Changing a nanobody against a plant UBC domain

The target is a UBC core domain-containing protein from green plants: MKWKCHIPGKQATDWEGGFYPLTMEFSEDYPTKPPKCKFPAGFFHPNIYPSGTVCLSILNEDEGWRPSITIKQLLLGIQELLDTPNPGSPAQSDAFVLFTQQKAEYVKKVKRQAASYPPPS

The starting binder is a nanobody of 123 residues: QVQLVESGGGLVQAGGSLRLSCAASGASSKIYMMTWFRQAPGKEREFVAAVMWDGGTTTYLPSVKGRFTISRDNAKNTVYLQMSSLKPEDTAVYYCGGHFRDSSSSDNYRFYWGQGTQVTVSS

The predicted pose of the binder on its target:
């Protein structure tokens, strides 16, 4: 079962103005197992795999996932992750290298990506 | 189902060298990225180095860049951390972490931790 939604970029961040598509895939084991959450393939962020899969502890059954975590909490957590990357969980090299070593180029790419995901008119 | 086993830790004097190894076993067929982390007593686990399994692109914690080298052996599903010019502040338990795909065409990723190996650098 797949749910489609969007994560708006948080105000007063480099992600502001973007309206980022997210797919949530629920297995038969939900809520015992977390949903798999995906942005579009190639999405630029240090903690998002090249496939778009979100790497976040509350989405990992072996770490912070609990069956009591609500969908609203997941979406808010993913929104927060956008502007607060976890340097201890690199999931793609391109964004992670820029985030840690070339912050000005990182910010340029984040803003360029935000512009490519405008909210619907 | 995937097991990561670190080895090569030990006691070494400052300025010395150690080579850590981490072998992946079990049903692992598609390593995406292998990482090394470390955790000193009373501190949070911190990223040390990563290597992409395809292409071999590497990334390092700035404080270890130039002293540590991460490498891989694709045939053995093994990642290495060659540590040189070791300092007392490098003392920690070193953990291997691995990002795996369920299959080569899958977009499912799983992350597994190793159990860690102690590195102690005496002054």

The site consists largely of target loops. Y49 and P50 offer rings to pack against, G88 through Q92 expose backbone for hydrogen bonds, and a helix presents S93, F96 and V97. The target also offers positive K36 and K38 and negative D62 and E63. Numbering is sequential along each chain, with no antibody scheme.

All structures and binding effects here come from computation, not measurement. Each step changes the binder and is compared with the baseline, the best design so far.

In which direction does S103Y push binding, given that this CDR3 serine has no lasting contact with the target? Nowhere; predicted binding stays put. The tyrosine finds no partner either, which probably explains why its bulk matters so little. The starting design remains the baseline.

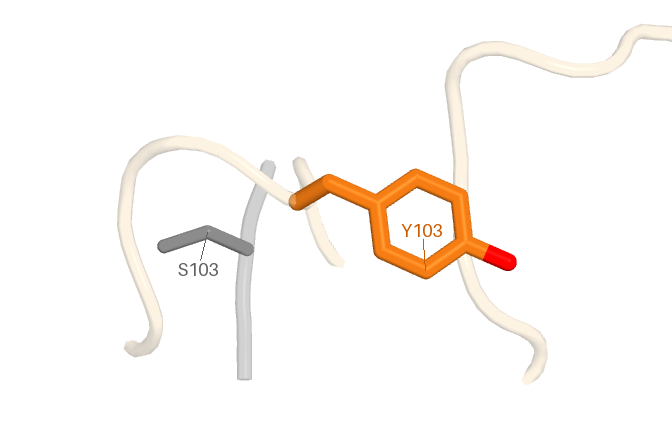
S103Y is shown with the old side chain gray and the new one orange; target residues, blue in close-ups, are too distant to appear. Throughout, dashed lines are the polar contacts of just the one model drawn; the text follows the consensus of the predictions, so the two can differ.

Binder T59 rests on target F96 and V97, D107 pairs with target K36 and K38, N108 hydrogen-bonds to K36, and Y109 lies against target Y49. If the baseline acquires T59D/D107G/N108G/Y109N, which way does binding move? Downward, the prediction says, and the changes are dropped. The variant cannot be placed reliably on the target. Giving up charge pairing and aromatic packing together is a plausible cause, though no single change can be blamed.

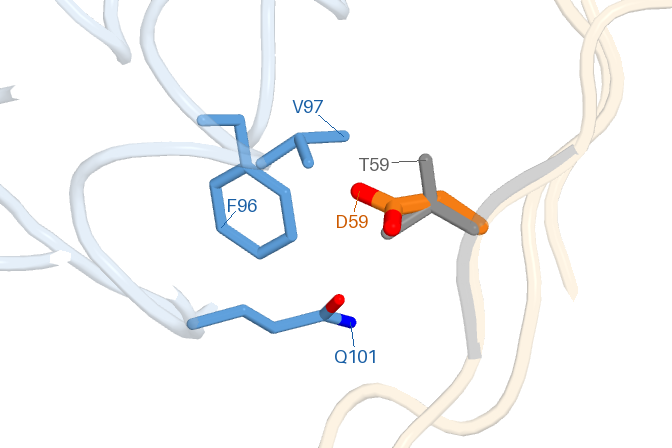
T59D is overlaid on the earlier design's pose beside target F96, V97 and Q101.

How does Y32H/M52Q/T57Q/S105D affect recognition? Binder Y32 touches target Y49 and P50 and hydrogen-bonds to the A91 backbone, M52 leans on target S93, T57 grazes it, and S105 has no regular partner. Predicted recognition improves, and this becomes the baseline. H32 keeps the tyrosine's contacts, Q52 hydrogen-bonds to the side chain and backbone of S93, Q57 reaches target V97, and D105 forms a salt bridge with target K36. Binder M33 shifts from A91 to S93. The new polar pairings probably help, but the changes share the credit.

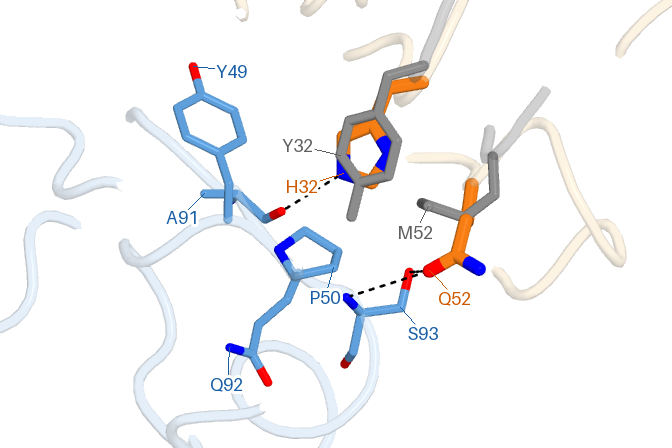
Y32H and M52Q appear with target Y49, P50, A91, Q92 and S93.

Would binding get stronger with Q52T/Q57T/H99D/D105S? This replaces the new partners of target S93, V97 and K36, along with binder H99, which packs against and hydrogen-bonds to target Y49 and P90. No, it is predicted to weaken greatly, so the baseline stands. No dependable bound structure emerges. Aspartate may be a poor substitute for a ring lying between those target residues, but the other changes could also account for the loss.

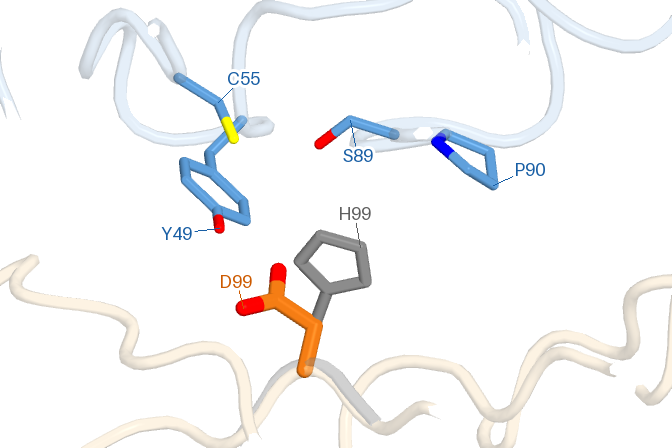
H99D is overlaid on the earlier design's pose among target Y49, C55, S89 and P90.

Binder T58, in CDR2, only brushes target V97. In which direction does T58R push binding? Computed binding stays level, and the change is set aside. The arginine makes no consistent contact, and binder Q57 slips off V97, suggesting that this particular contact is dispensable.

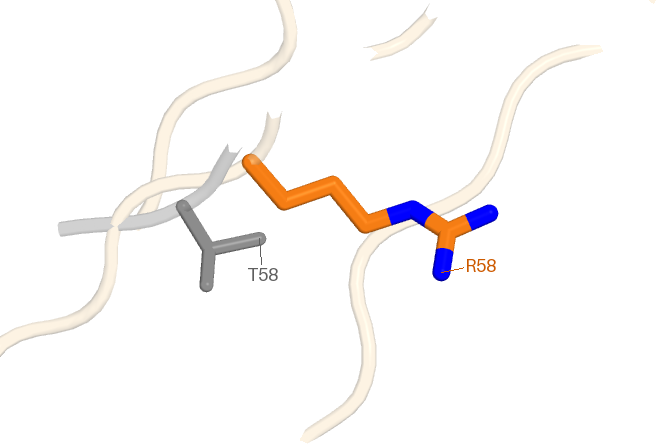
T58R is shown with no target residue near enough to draw.

In CDR3, D105 pairs with target K36, while R110 lightly touches target D62. Suppose the baseline takes on D105P/R110K: where does binding go? Probably nowhere; the prediction is flat and the baseline is kept. P105 has no stable partner, K110 grazes target Y49, and binder D107 loses its salt bridge to target K38 and its backbone hydrogen bond to target T53. The contacts do not explain why these losses are tolerated.

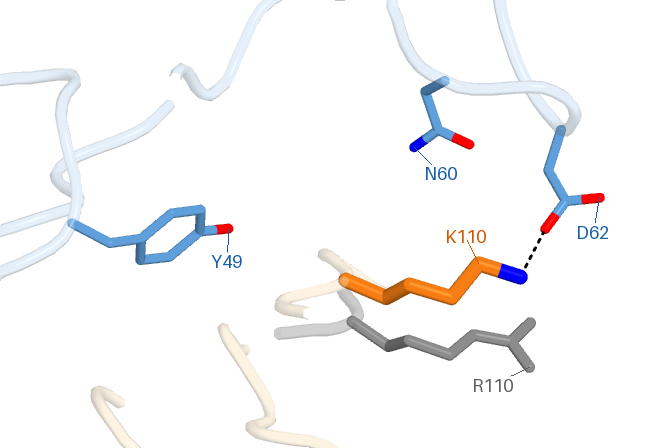
R110K appears with target Y49, N60 and D62.

What does H32V/Q57L do to recognition, when binder H32 engages target Y49, P50 and A91, and Q57 touches target V97? Modelled recognition suffers badly, and neither change is kept. The variant has no trustworthy placement. Tyrosine and histidine at 32 both offer a ring and a hydrogen-bonding group, and valine offers neither. That is a likely reason, although a cost from the leucine cannot be excluded.

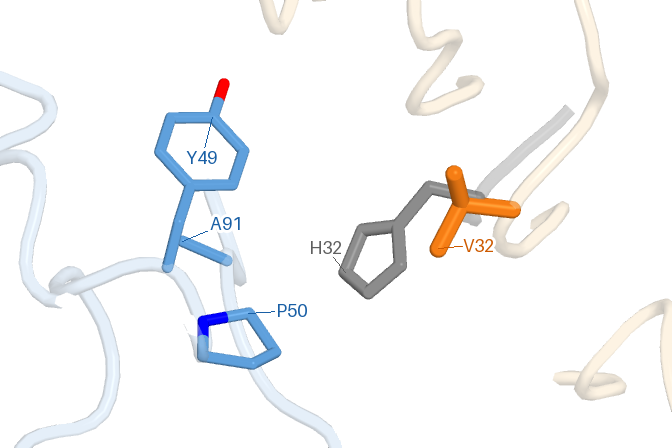
H32V appears with target Y49, P50 and A91.

If the binder carried Y109E, replacing the CDR3 ring that lies against target Y49, would it bind more strongly? No, predicted binding weakens sharply, and Y109 stays. The bound arrangement becomes uncertain, but here a single change is responsible. Glutamate probably fails because it removes a broad packing surface and puts a charge where shedding water is costly.

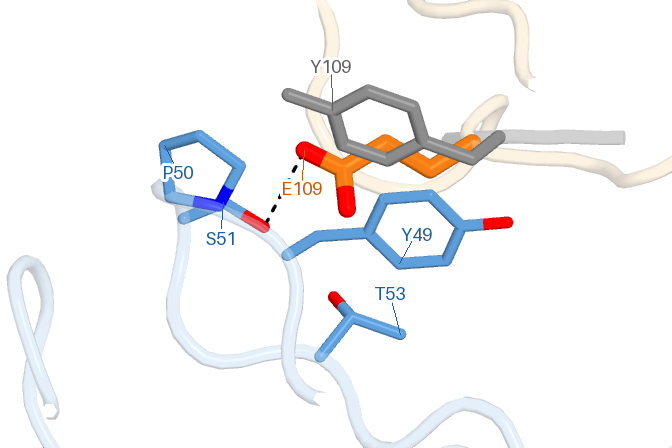
Y109E appears with target Y49, P50, S51 and T53.

Neither K30 in CDR1 nor F111 in CDR3 keeps up any contact with the target. In which direction does K30R/F111K push binding? Steeply upward in the prediction, and both changes enter the baseline. R30 still has no partner, whereas K111 lies against target C55 and forms a salt bridge with target E63. Binder Y109 also gains target T53, while M33 leaves target S93. Lysine seems suited here, with a carbon chain for packing and a positive tip for the acid, but it is not tested apart from R30.

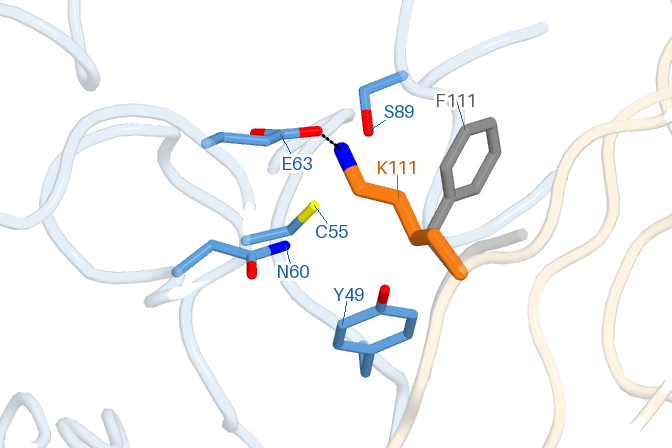
F111K appears with target Y49, C55, N60, E63 and S89.

If this baseline acquires S103Y, at a serine still free of the target, which way does binding move? It is expected to stay flat, and the serine is retained. Tyrosine again makes no lasting contact, so the position seems to lie outside the interface. Binder M33 loses touch with target P90 at no evident cost.

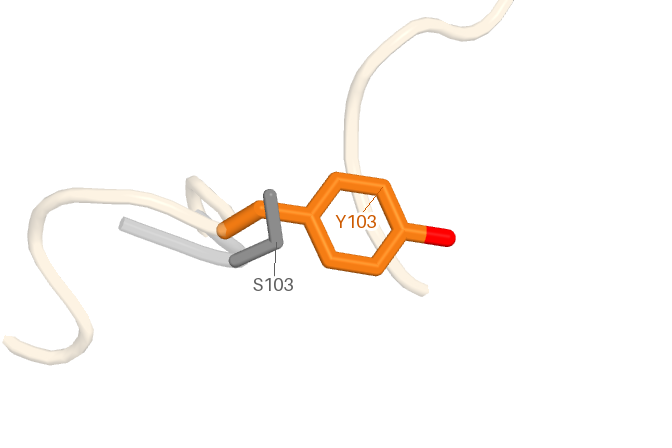
S103Y is shown with no target residue within drawing range.

Binder S106 skims target S51, while D107 packs and pairs with target K38 and bonds through its backbone to target T53. How does S106T/D107L affect recognition? Predicted recognition suffers, and the pair is dropped. T106 behaves like the serine, and L107 keeps the packing and backbone bond but cannot form the salt bridge. Binder N108 also loses its hydrogen bond to target K36, and M33 its contact with target P90. The missing negative charge may be the cause, although the bridge to K38 disappears harmlessly with D105P/R110K, where D107 itself remains.

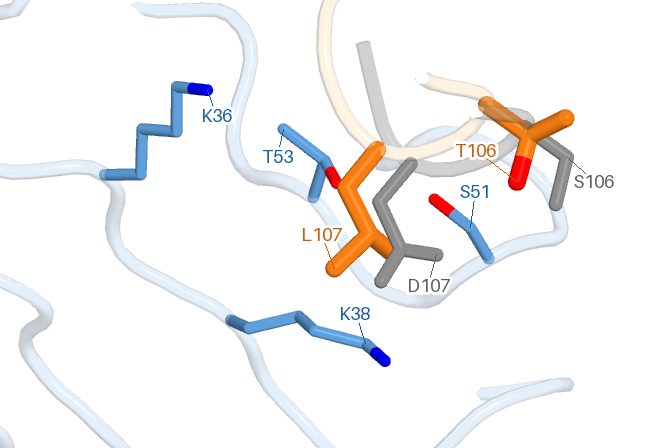
D107L and S106T appear with target K36, K38, S51 and T53.

Would Q52K/Q57T strengthen binding, given that binder Q52 hydrogen-bonds to target S93 and Q57 touches target S93 and V97? No, computed binding weakens instead, and both glutamines stay. The new residues still touch S93, but the hydrogen bonds from 52 are gone. Binder T59 gains hydrogen bonds to target T100 and Q101, and binder K65 to Q101, while M33 and Y109 lose some packing. The gains apparently fail to make up for the looser hold around S93.

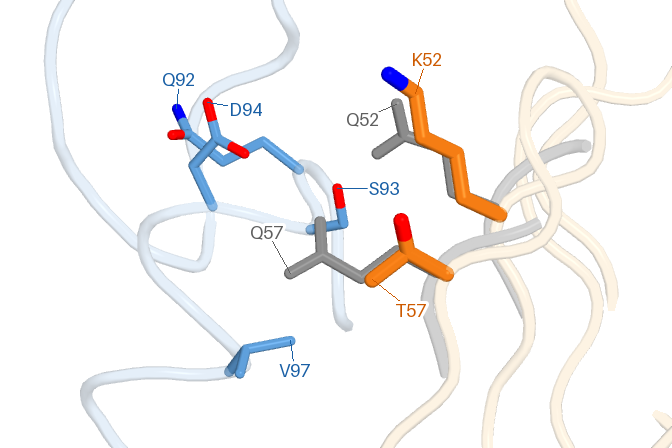
Q57T and Q52K appear with target Q92, S93, D94 and V97.

Binder T35 touches target P90, H99 engages target Y49, S89 and P90, Y109 covers target Y49 and T53, and K111 meets target C55 and E63. Where does binding move with T35D/H99Y/Y109H/K111L? Far downward, by prediction, leaving the baseline as it is. No convincing complex is found. Leucine cannot pair with E63, tyrosine may crowd the histidine's space, and aspartate brings charge against a proline, but these possible costs cannot be separated.

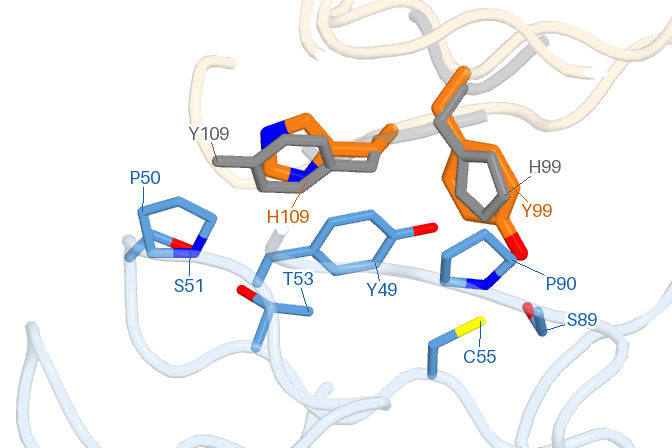
H99Y and Y109H are overlaid on the earlier design's pose near target Y49, T53, S89 and P90.

What is the effect of T58R on recognition in the present baseline, where the threonine again just grazes target V97? Predicted recognition improves, and the change is carried forward. The arginine also only grazes V97, so the contacts do not explain the gain. The same change is neutral before K30R/F111K, which suggests that its effect depends on the surrounding sequence.

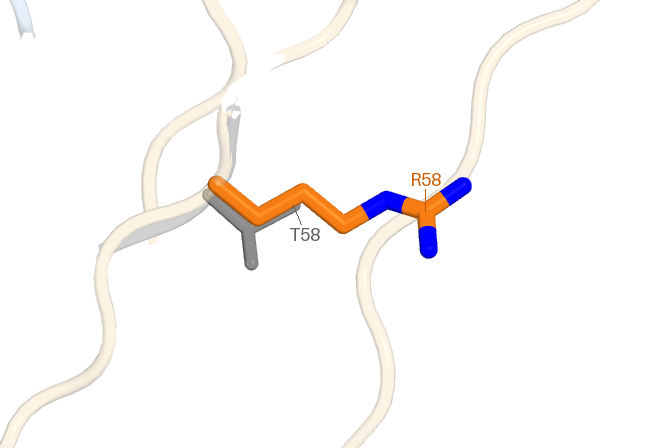
T58R is shown without target residues, as none lies close enough.

Binder Q57 rests on target S93, and T59 on target F96, V97 and T100. Would binding get stronger with Q57S/T59W? No, it is predicted to become much weaker, and the changes are discarded. S57 loses contact, while W59 touches S93, F96 and V97. Binder Q52 loses its packing on S93 and its bond to that residue's backbone, and K111 leaves target C55. The bulky tryptophan may displace its neighbours, though shortening 57 could contribute.

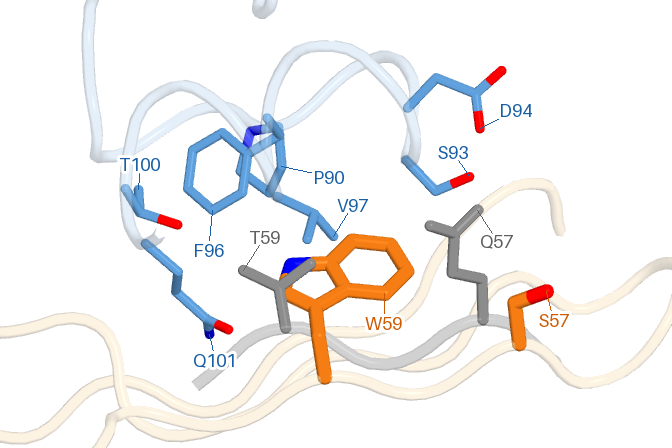
T59W and Q57S appear with target residues including S93, F96, V97 and T100.

The best design overall carries K30R/Y32H/M52Q/T57Q/T58R/S105D/F111K and is predicted to bind far better than the start: QVQLVESGGGLVQAGGSLRLSCAASGASSRIHMMTWFRQAPGKEREFVAAVQWDGGQRTYLPSVKGRFTISRDNAKNTVYLQMSSLKPEDTAVYYCGGHFRDSSDSDNYRKYWGQGTQVTVSS

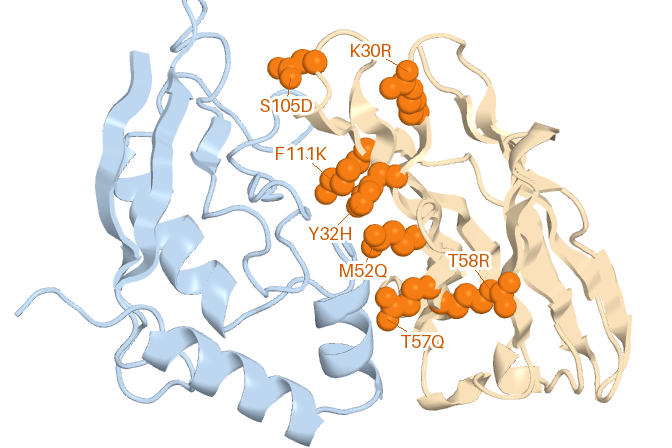
The whole final complex shows the target in pale blue, the binder in pale orange, and side chains that differ from the start as orange spheres.

The predictions favor a binder that surrounds target Y49 with rings: histidine or tyrosine at 32, histidine at 99 and tyrosine at 109, the last supported by a change made alone. Along the target helix they favor glutamine at binder 52 to hydrogen-bond with S93, accompanied by glutamine at 57 and a compact threonine at 59. They also favor matching charges, with aspartates at binder 105 and 107 facing target K36 and K38, and lysine at 111 reaching target E63, although 105 appears replaceable. Arginine at 58 helps in the later baseline for no visible reason, and tyrosine at 103 adds nothing.

The predictions argue against an acid at binder 109. With less certainty, because these changes come in groups, they also argue against removing the rings at 32 and 99, losing the hydrogen bonds at 52, neutralizing 107 or 111, and putting a bulky side chain at 59.